Interviewer: The binder covers a helical surface of a DUF892 family protein from Actinomycetes, where charged side chains surround hydrophobic ones.

The target sequence is: MRITVALRELYDAESALAGELLRIADRHEKEQEIHHVARDLVRWSRDHVREIAEAGARYGLDLGEPELENPDPPTEEAGELPGDDSDPDLLLLADLRRLYRMAAGVSLDWDLLGQGAQVTADAGLLALTKRCHPQSLRQMSWADAMLKTVSPQILVT

The starting minibinder, 81 residues long, is: NKDREKIERLIERLEETAESMKDHVDAEDVEEFADLMWRSGYYRAKSNGFSPKEIKEFMREVKEILEEFEEEVEEEEEEEQ

This is the structural model for those sequences.
């Protein structure tokens, strides 16, 4: 496995996840649970980005400073509403679906890196995965729980 | 009484969420996780329009769930020794 490719991809995916969590928090301020919990979950992704950059240095990667790798939110997707864009319930459902898929992708990438670290007996990468992968799984599980909460409400209106 | 049923249902959903995440929490993370679930419960109660008395009752139940969860995680770490 190409560890440097996996680290770069994971760095980018975690950075994107952090941005999406912030975007969701800002877009849904009236949903207090969504707003506040999403902002709390951002901290995990930002910590992961920092830890990936630190681990990458051992492999000669210069991934830059996490704040300087701040992704521009996709203005068309983040600021654009879907076809029923004036319906905040449908927007929330779409945002949570996107968030779940992003968190699931990040979680998969941690699982693959951990398997690679185990095969190569890389204790540093294995420790990194053991710290970060569970938090990404919690982000994914939270998105799933919120989907289960809001999806039935939307379907019966 | 419908208000009690609503409180109980929301407690069950919070407990289910914590349980679904349980396998991914260890003793180093458990305080941070409990704080996250505590705040999630608080905002859930406010979003459902609970009175201050209902919020106090709901948050007491949330606290008991999280304390039990923290004990379980700490016991699981001791068994790994």
């Amino acid at each position: 496995m190409r560890i440097t490719v996996a680290l770069r991809e994971l760095y980018d995916a975690e950075s994107a996840l952090a941005g999406e969590l912030l975007r969701i928090a800002d877009r849904h301020e009236k949903e207090q649970e969504i707003h506040h919990v999403a902002r709390d979950l951002v901290r995990w992704s930002r910590d992961h980005v920092r830890e990936i950059a630190e681990a990458g240095a051992r492999y000669g990667l210069d991934l830059g400073e996490p704040e300087l790798e701040n992704p521009d939110p996709p203005t068309e997707e983040a600021g654009e509403l879907p076809g029923d864009d004036s319906d905040p319930d449908l927007l929330l459902l779409a945002d949570l679906r996107r968030l779940y898929r992003m968190a699931a992708g990040v979680s998969l990438d941690w699982d693959l890196l951990g398997q690679g670290a185990q095969v190569t007996a890389d204790a540093g990468l294995l420790a990194l995965t053991k710290r970060c992968h569970p938090q990404s799984l919690r982000q994914m599980s939270w998105a799933d729980a919120m989907l289960k909460t809001v999806s039935p409400q939307i379907l019966v209106t | 009484n419908k208000d009690r049923e609503k409180i109980e249902r929301l407690i069950e959903r919070l407990e289910e969420t914590a349980e679904s995440m349980k396998d991914h929490v260890d003793a180093e993370d458990v305080e941070e996780f409990a704080d996250l679930m505590w705040r999630s419960g608080y905002y859930r109660a406010k979003s459902n329009g609970f009175s201050p008395k209902e919020i106090k009752e709901f948050m007491r139940e949330v606290k008991e769930i999280l304390e039990e969860f923290e004990e379980e995680v700490e016991e699981e770490e001791e068994e790994e020794q």

What do the comparisons rest on?

Designer: The interfaces are computer models, and the binding effects are predicted from them, not measured. Each variant is built on the best so far, the working design, and compared with it.

Interviewer: Should I expect Ser40Val, in the binder's second helix, to boost binding?

Designer: Yes, a large boost is predicted. Serine hydrogen-bonds to target Glu33, whereas valine rests against target Val37, and binder Met21 gains contact with target Trp142. A nonpolar side chain probably suits that nonpolar neighbour. Val40 enters the working design.

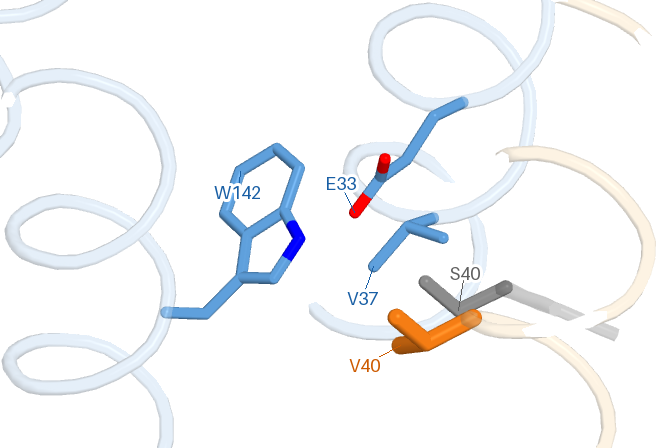
Ser40Val, with the old side chain gray, the new one orange, and target Glu33, Val37 and Trp142 blue. Here and below, any dashes link polar atoms that lie close in one sampled model; the text counts only contacts that most of the models share.

Interviewer: Is His24Leu, in the first helix, expected to keep, gain or lose binding?

Designer: It is likely to lose a great deal. Leucine still touches target Leu137, but the backbone hydrogen bond to target Arg138 disappears, as does binder Met21's contact with target Trp142. His24 stays.

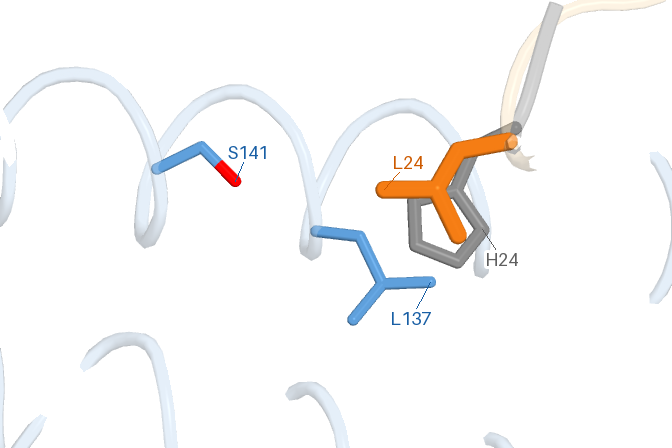
His24Leu beside target Leu137 and Ser141.

Interviewer: Before I order Phe33Pro with Ser47Asp, both in the second helix, do they hurt binding?

Designer: Yes, predicted binding suffers, so neither is kept. Asp47 brings negative charge near target Glu31 and Glu33. Pro33 meets target Arg138, which loses its salt bridge to binder Asp29. Charge repulsion or proline's strain on a helix could be responsible.

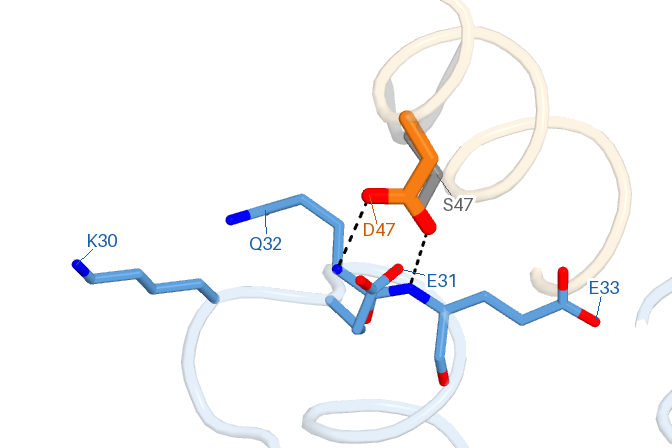
Ser47Asp near target Glu31, Gln32 and Glu33.

Interviewer: Is binding lower or higher after Thr17Leu with Asp29Phe?

Designer: Much lower in the prediction, so both are dropped. Position 17, in the first helix, switches from target Ala145 to Trp142. Position 29, in the loop, trades its salt bridge with target Arg138 for contact with target Arg131. Losing that polar link may matter, but the effects are not separated.

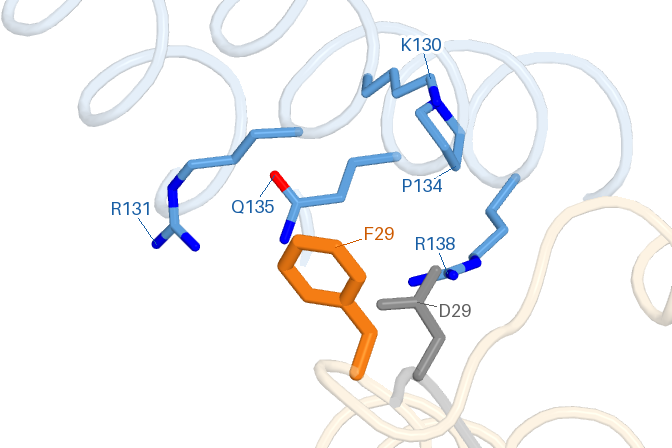
Asp29Phe with target Arg131, Pro134 and Arg138.

Interviewer: Should I expect a boost from Ser20His with His24Asn?

Designer: No, expect a steep decline. In the working design, Ser20 only grazes target Ser141, while His24 engages target Leu137 and Arg138. The variant cannot be placed reliably on the target, so contacts offer no explanation, and it is set aside.

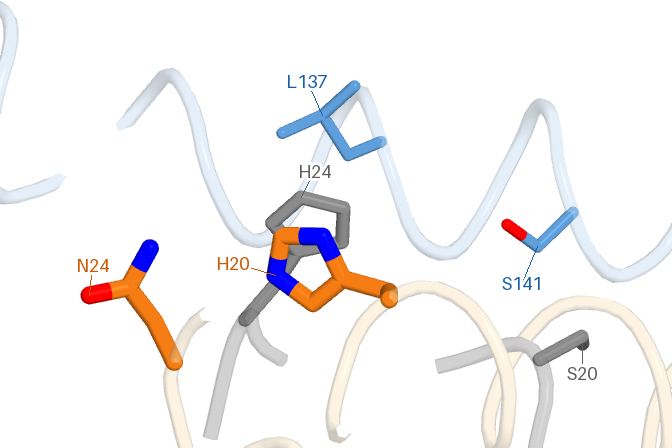
Ser20His and His24Asn laid onto the earlier design's pose, beside target Leu137 and Ser141.

Interviewer: Would Glu32Ile, in the second helix, keep, gain or lose binding?

Designer: A heavy loss is predicted. Glutamate hydrogen-bonds to target Trp44 and Gln135 and pairs with the charge of target Arg138. Isoleucine retains only the packing against Trp44, which suggests those polar links matter. Glu32 remains.

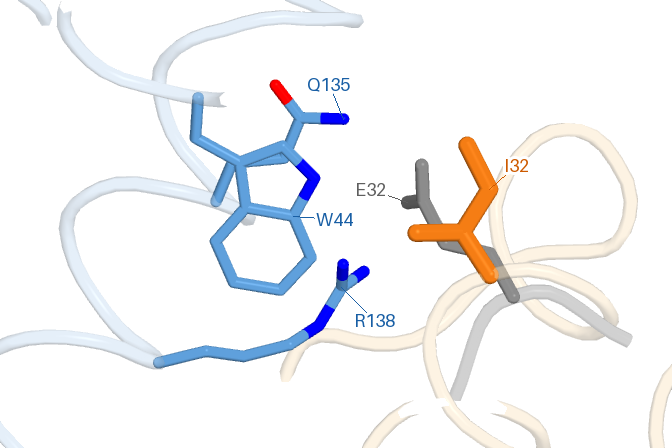
Glu32Ile among target Trp44, Gln135 and Arg138.

Interviewer: Before Met21Thr goes on the order sheet, does it hurt?

Designer: Yes, modelled binding suffers badly. From the first helix, methionine lies across target Arg138, Ser141 and Trp142. Threonine reaches only Arg138 and seems too short for this patch, so Met21 stays.

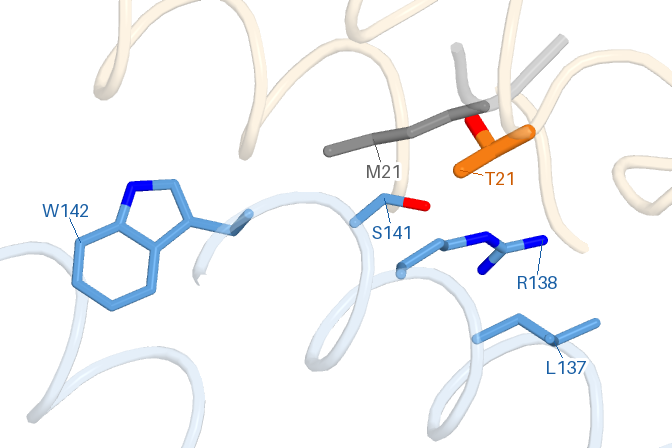
Met21Thr facing target Arg138, Ser141 and Trp142.

Interviewer: Is binding lower or higher after Asp29Gln?

Designer: It is predicted to be far lower. Aspartate forms the loop's salt bridge to target Arg138, while the glutamine variant has no dependable placement. Whether charge or length is responsible is unclear. Asp29 is retained.

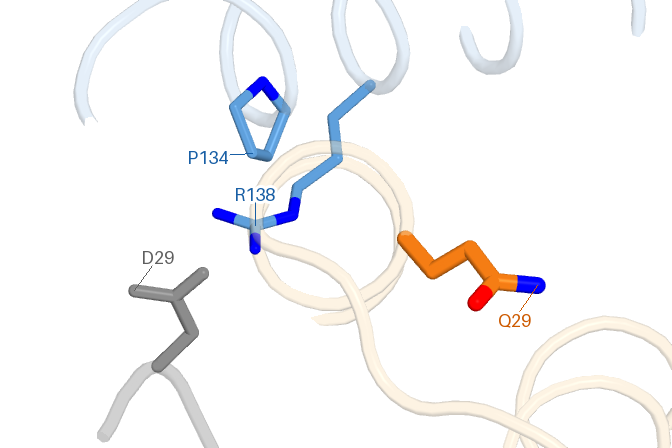
Asp29Gln laid onto the earlier design's pose, near target Pro134 and Arg138.

Interviewer: Should I expect Leu36Phe with Ser47Gly to strengthen binding?

Designer: Yes, a gain is likely, and both join the working design. On the second helix, Phe36 keeps leucine's contacts with target Leu41 and Trp44 and adds Val37. Gly47 gives up serine's hydrogen bonds to the target backbone, and binder His24 and Glu32 each lose a hydrogen bond too. Fuller hydrophobic packing may outweigh this, though neither replacement is tested alone.

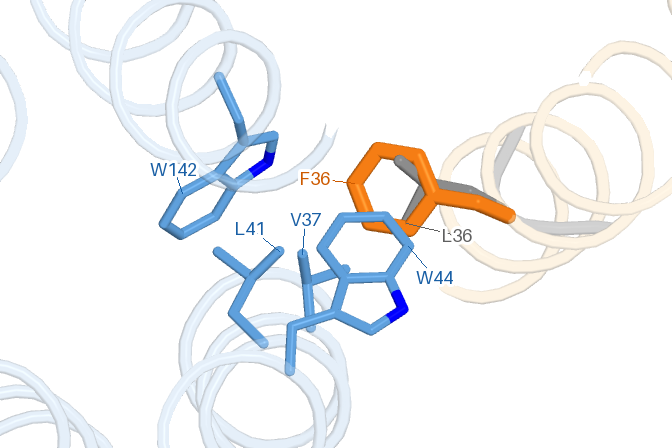
Leu36Phe against target Val37, Leu41, Trp44 and Trp142.

Interviewer: Is Glu32Leu with Arg39Leu expected to keep, gain or lose binding?

Designer: It is likely to lose binding, and is not kept. Leu32 has no lasting contact where glutamate engages target Trp44, Gln135 and Arg138. Further along that helix, Leu39 touches target Asp40 without arginine's salt bridge. Leucine presumably serves these polar partners poorly.

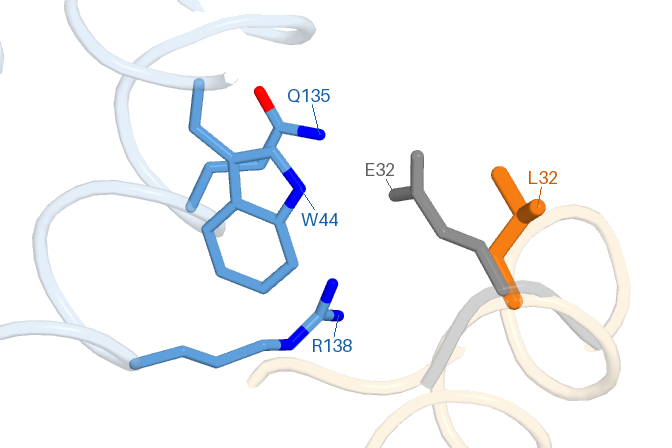
Glu32Leu with target Trp44, Gln135 and Arg138.

Interviewer: Before I order Arg13Ser, tell me: does it hurt binding?

Designer: No, it is actually predicted to help, and it carries forward. This first-helix arginine merely brushes target Thr149, and serine makes no consistent contact, so the contacts do not explain the gain.

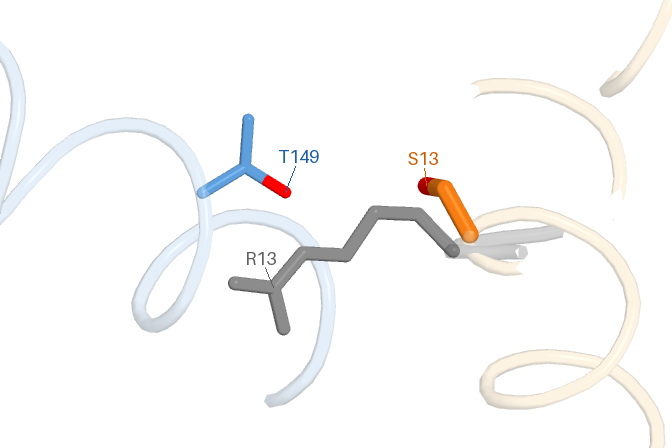
Arg13Ser near target Thr149.

Interviewer: Is binding lower or higher after Arg39His with Gly47Ala?

Designer: Neither; computed binding is essentially the same. His39 loses the salt bridge and hardly reaches target Asp40, while Ala47 skims target Gln32 and Glu33. That bridge may be dispensable, unless alanine compensates. The working design is unchanged.

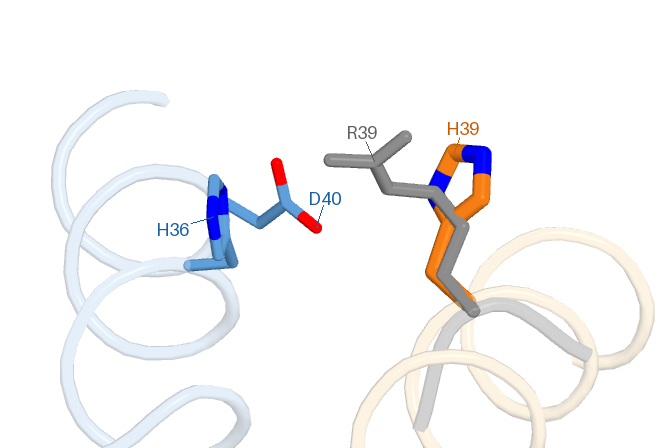
Arg39His beside target His36 and Asp40.

Interviewer: Should I expect Arg44Tyr, in the second helix, to boost binding?

Designer: No, expect a sharp decline. Tyrosine lies against target Glu33 and Met146 but cannot reproduce arginine's salt bridge to Glu33. The charge pair appears worth more than the added packing, and Arg44 stays.

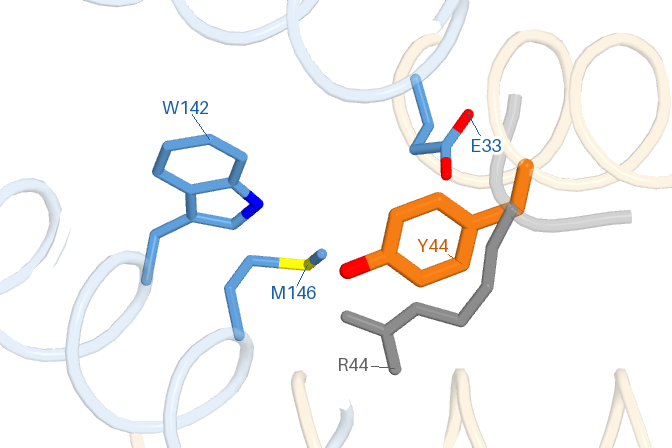
Arg44Tyr with target Glu33, Trp142 and Met146.

Interviewer: Would Met21Ile with His24Phe keep, gain or lose binding?

Designer: A loss is expected, so neither is adopted. Phe24 keeps contact with target Leu137 and regains the backbone hydrogen bond to target Arg138, but Ile21 falls short of target Trp142. That shorter reach may contribute, as it seems to with threonine.

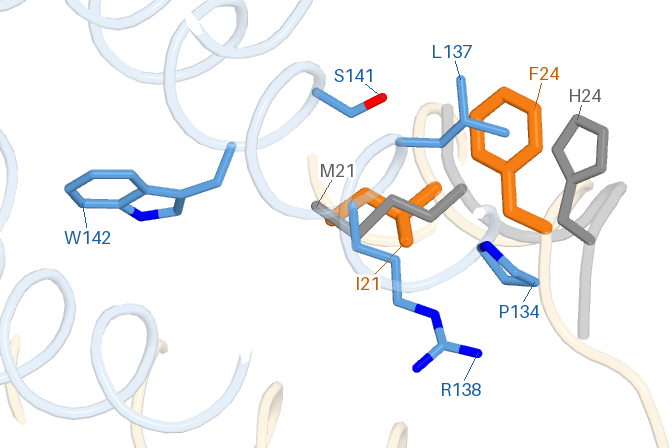
Met21Ile and His24Phe facing target Leu137, Arg138, Ser141 and Trp142.

Interviewer: Before His24Ile goes on the order sheet, does it hurt?

Designer: Yes, predicted binding suffers. Isoleucine touches target Leu137 as histidine does, but binder Met21 loses contact with target Arg138. Like leucine, it may unsettle its neighbour's packing. It is left out.

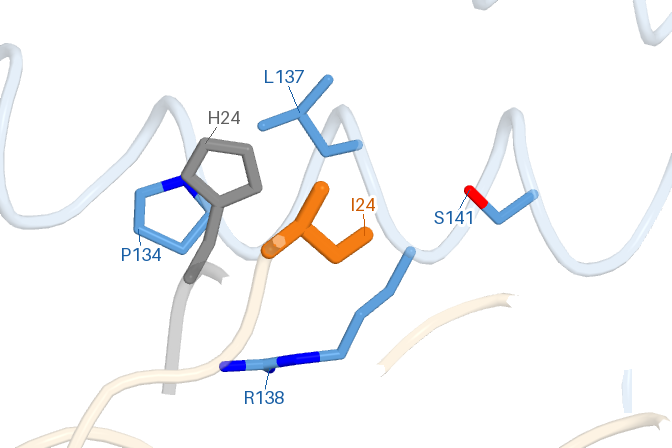
His24Ile beside target Pro134, Leu137 and Arg138.

Interviewer: Is binding lower or higher after Phe33Asp?

Designer: Far lower, by prediction. Aspartate replaces the ring's packing against target Arg138 with a salt bridge, but binder Asp29 loses its own bridge there, and binder Met21 leaves target Trp142. The new charge seems to displace existing interactions. Phe33 remains.

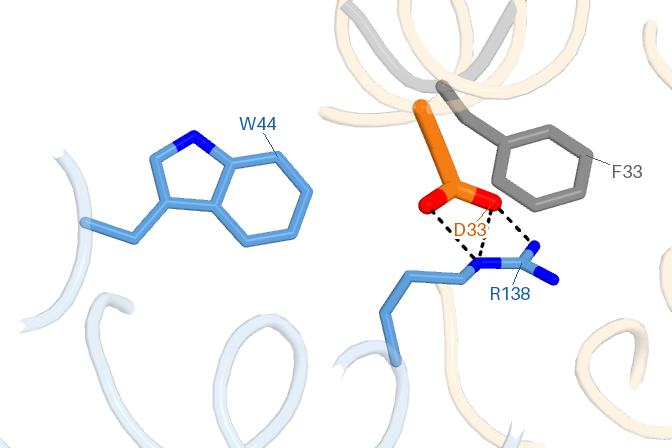
Phe33Asp with target Trp44 and Arg138.

Interviewer: Should I expect a boost from Arg44Thr with Lys46Ser?

Designer: No, expect a large drop, and neither is kept. Thr44 offers target Glu33 a hydrogen bond in place of a salt bridge, and nearby Ser46 scarcely meets target Gln32, where lysine rests. This fits a need for positive charge at 44, although either replacement could contribute.

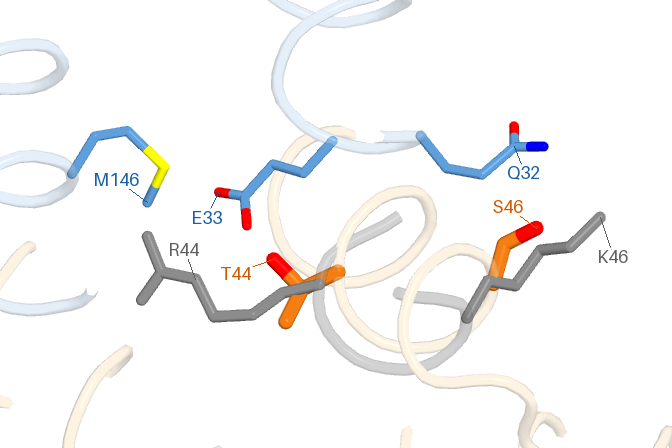
Arg44Thr and Lys46Ser near target Gln32, Glu33 and Met146.

Interviewer: Is His24Thr with Asp29Asn expected to keep, gain or lose binding?

Designer: It is likely to gain, and both carry forward. Where histidine touches only target Leu137, Thr24 nestles against Pro134, Leu137 and Arg138, with backbone and side-chain hydrogen bonds to that arginine. Asn29 exchanges aspartate's salt bridge for a hydrogen bond to the same residue. Compact polar groups apparently suit this spot, but the credit belongs to the pair.

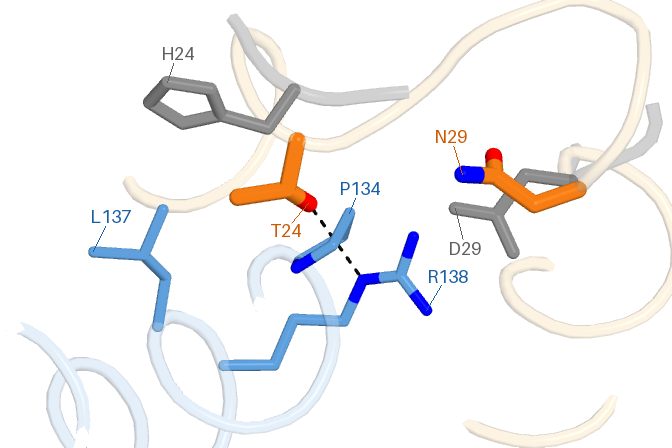
His24Thr and Asp29Asn around target Pro134, Leu137 and Arg138.

Interviewer: Which design is best overall?

Designer: The one combining Arg13Ser, His24Thr, Asp29Asn, Leu36Phe, Ser40Val and Ser47Gly. It is predicted to bind far better than the start, with a confidently modelled interface.

Its sequence is: NKDREKIERLIESLEETAESMKDTVDAENVEEFADFMWRVGYYRAKGNGFSPKEIKEFMREVKEILEEFEEEVEEEEEEEQ

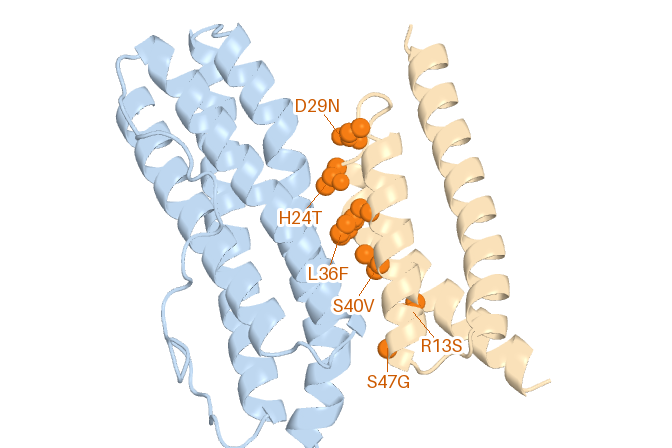
The final complex, with the target pale blue, the binder pale orange, and side chains that differ from the start as orange spheres.

Interviewer: What does this target want from a binder?

Designer: The predictions favor a hydrophobic centre, with binder Val40 against target Val37, binder Phe36 across target Val37, Leu41 and Trp44, and the binder's long Met21 reaching target Trp142. Around target Arg138, they favor the binder's Phe33 ring, acidic Glu32, and the compact polar pair Thr24 and Asn29. Opposite target Glu33 they favor positively charged Arg44, while binder Arg39 looks more negotiable.

They argue against shortening Met21, putting large hydrophobic residues at binder positions 24, 29 or 32, lengthening residue 29, making residue 33 acidic, or removing Arg44's charge. Less certainly, they discourage proline in the second helix and negative charge beside target Glu31 and Glu33.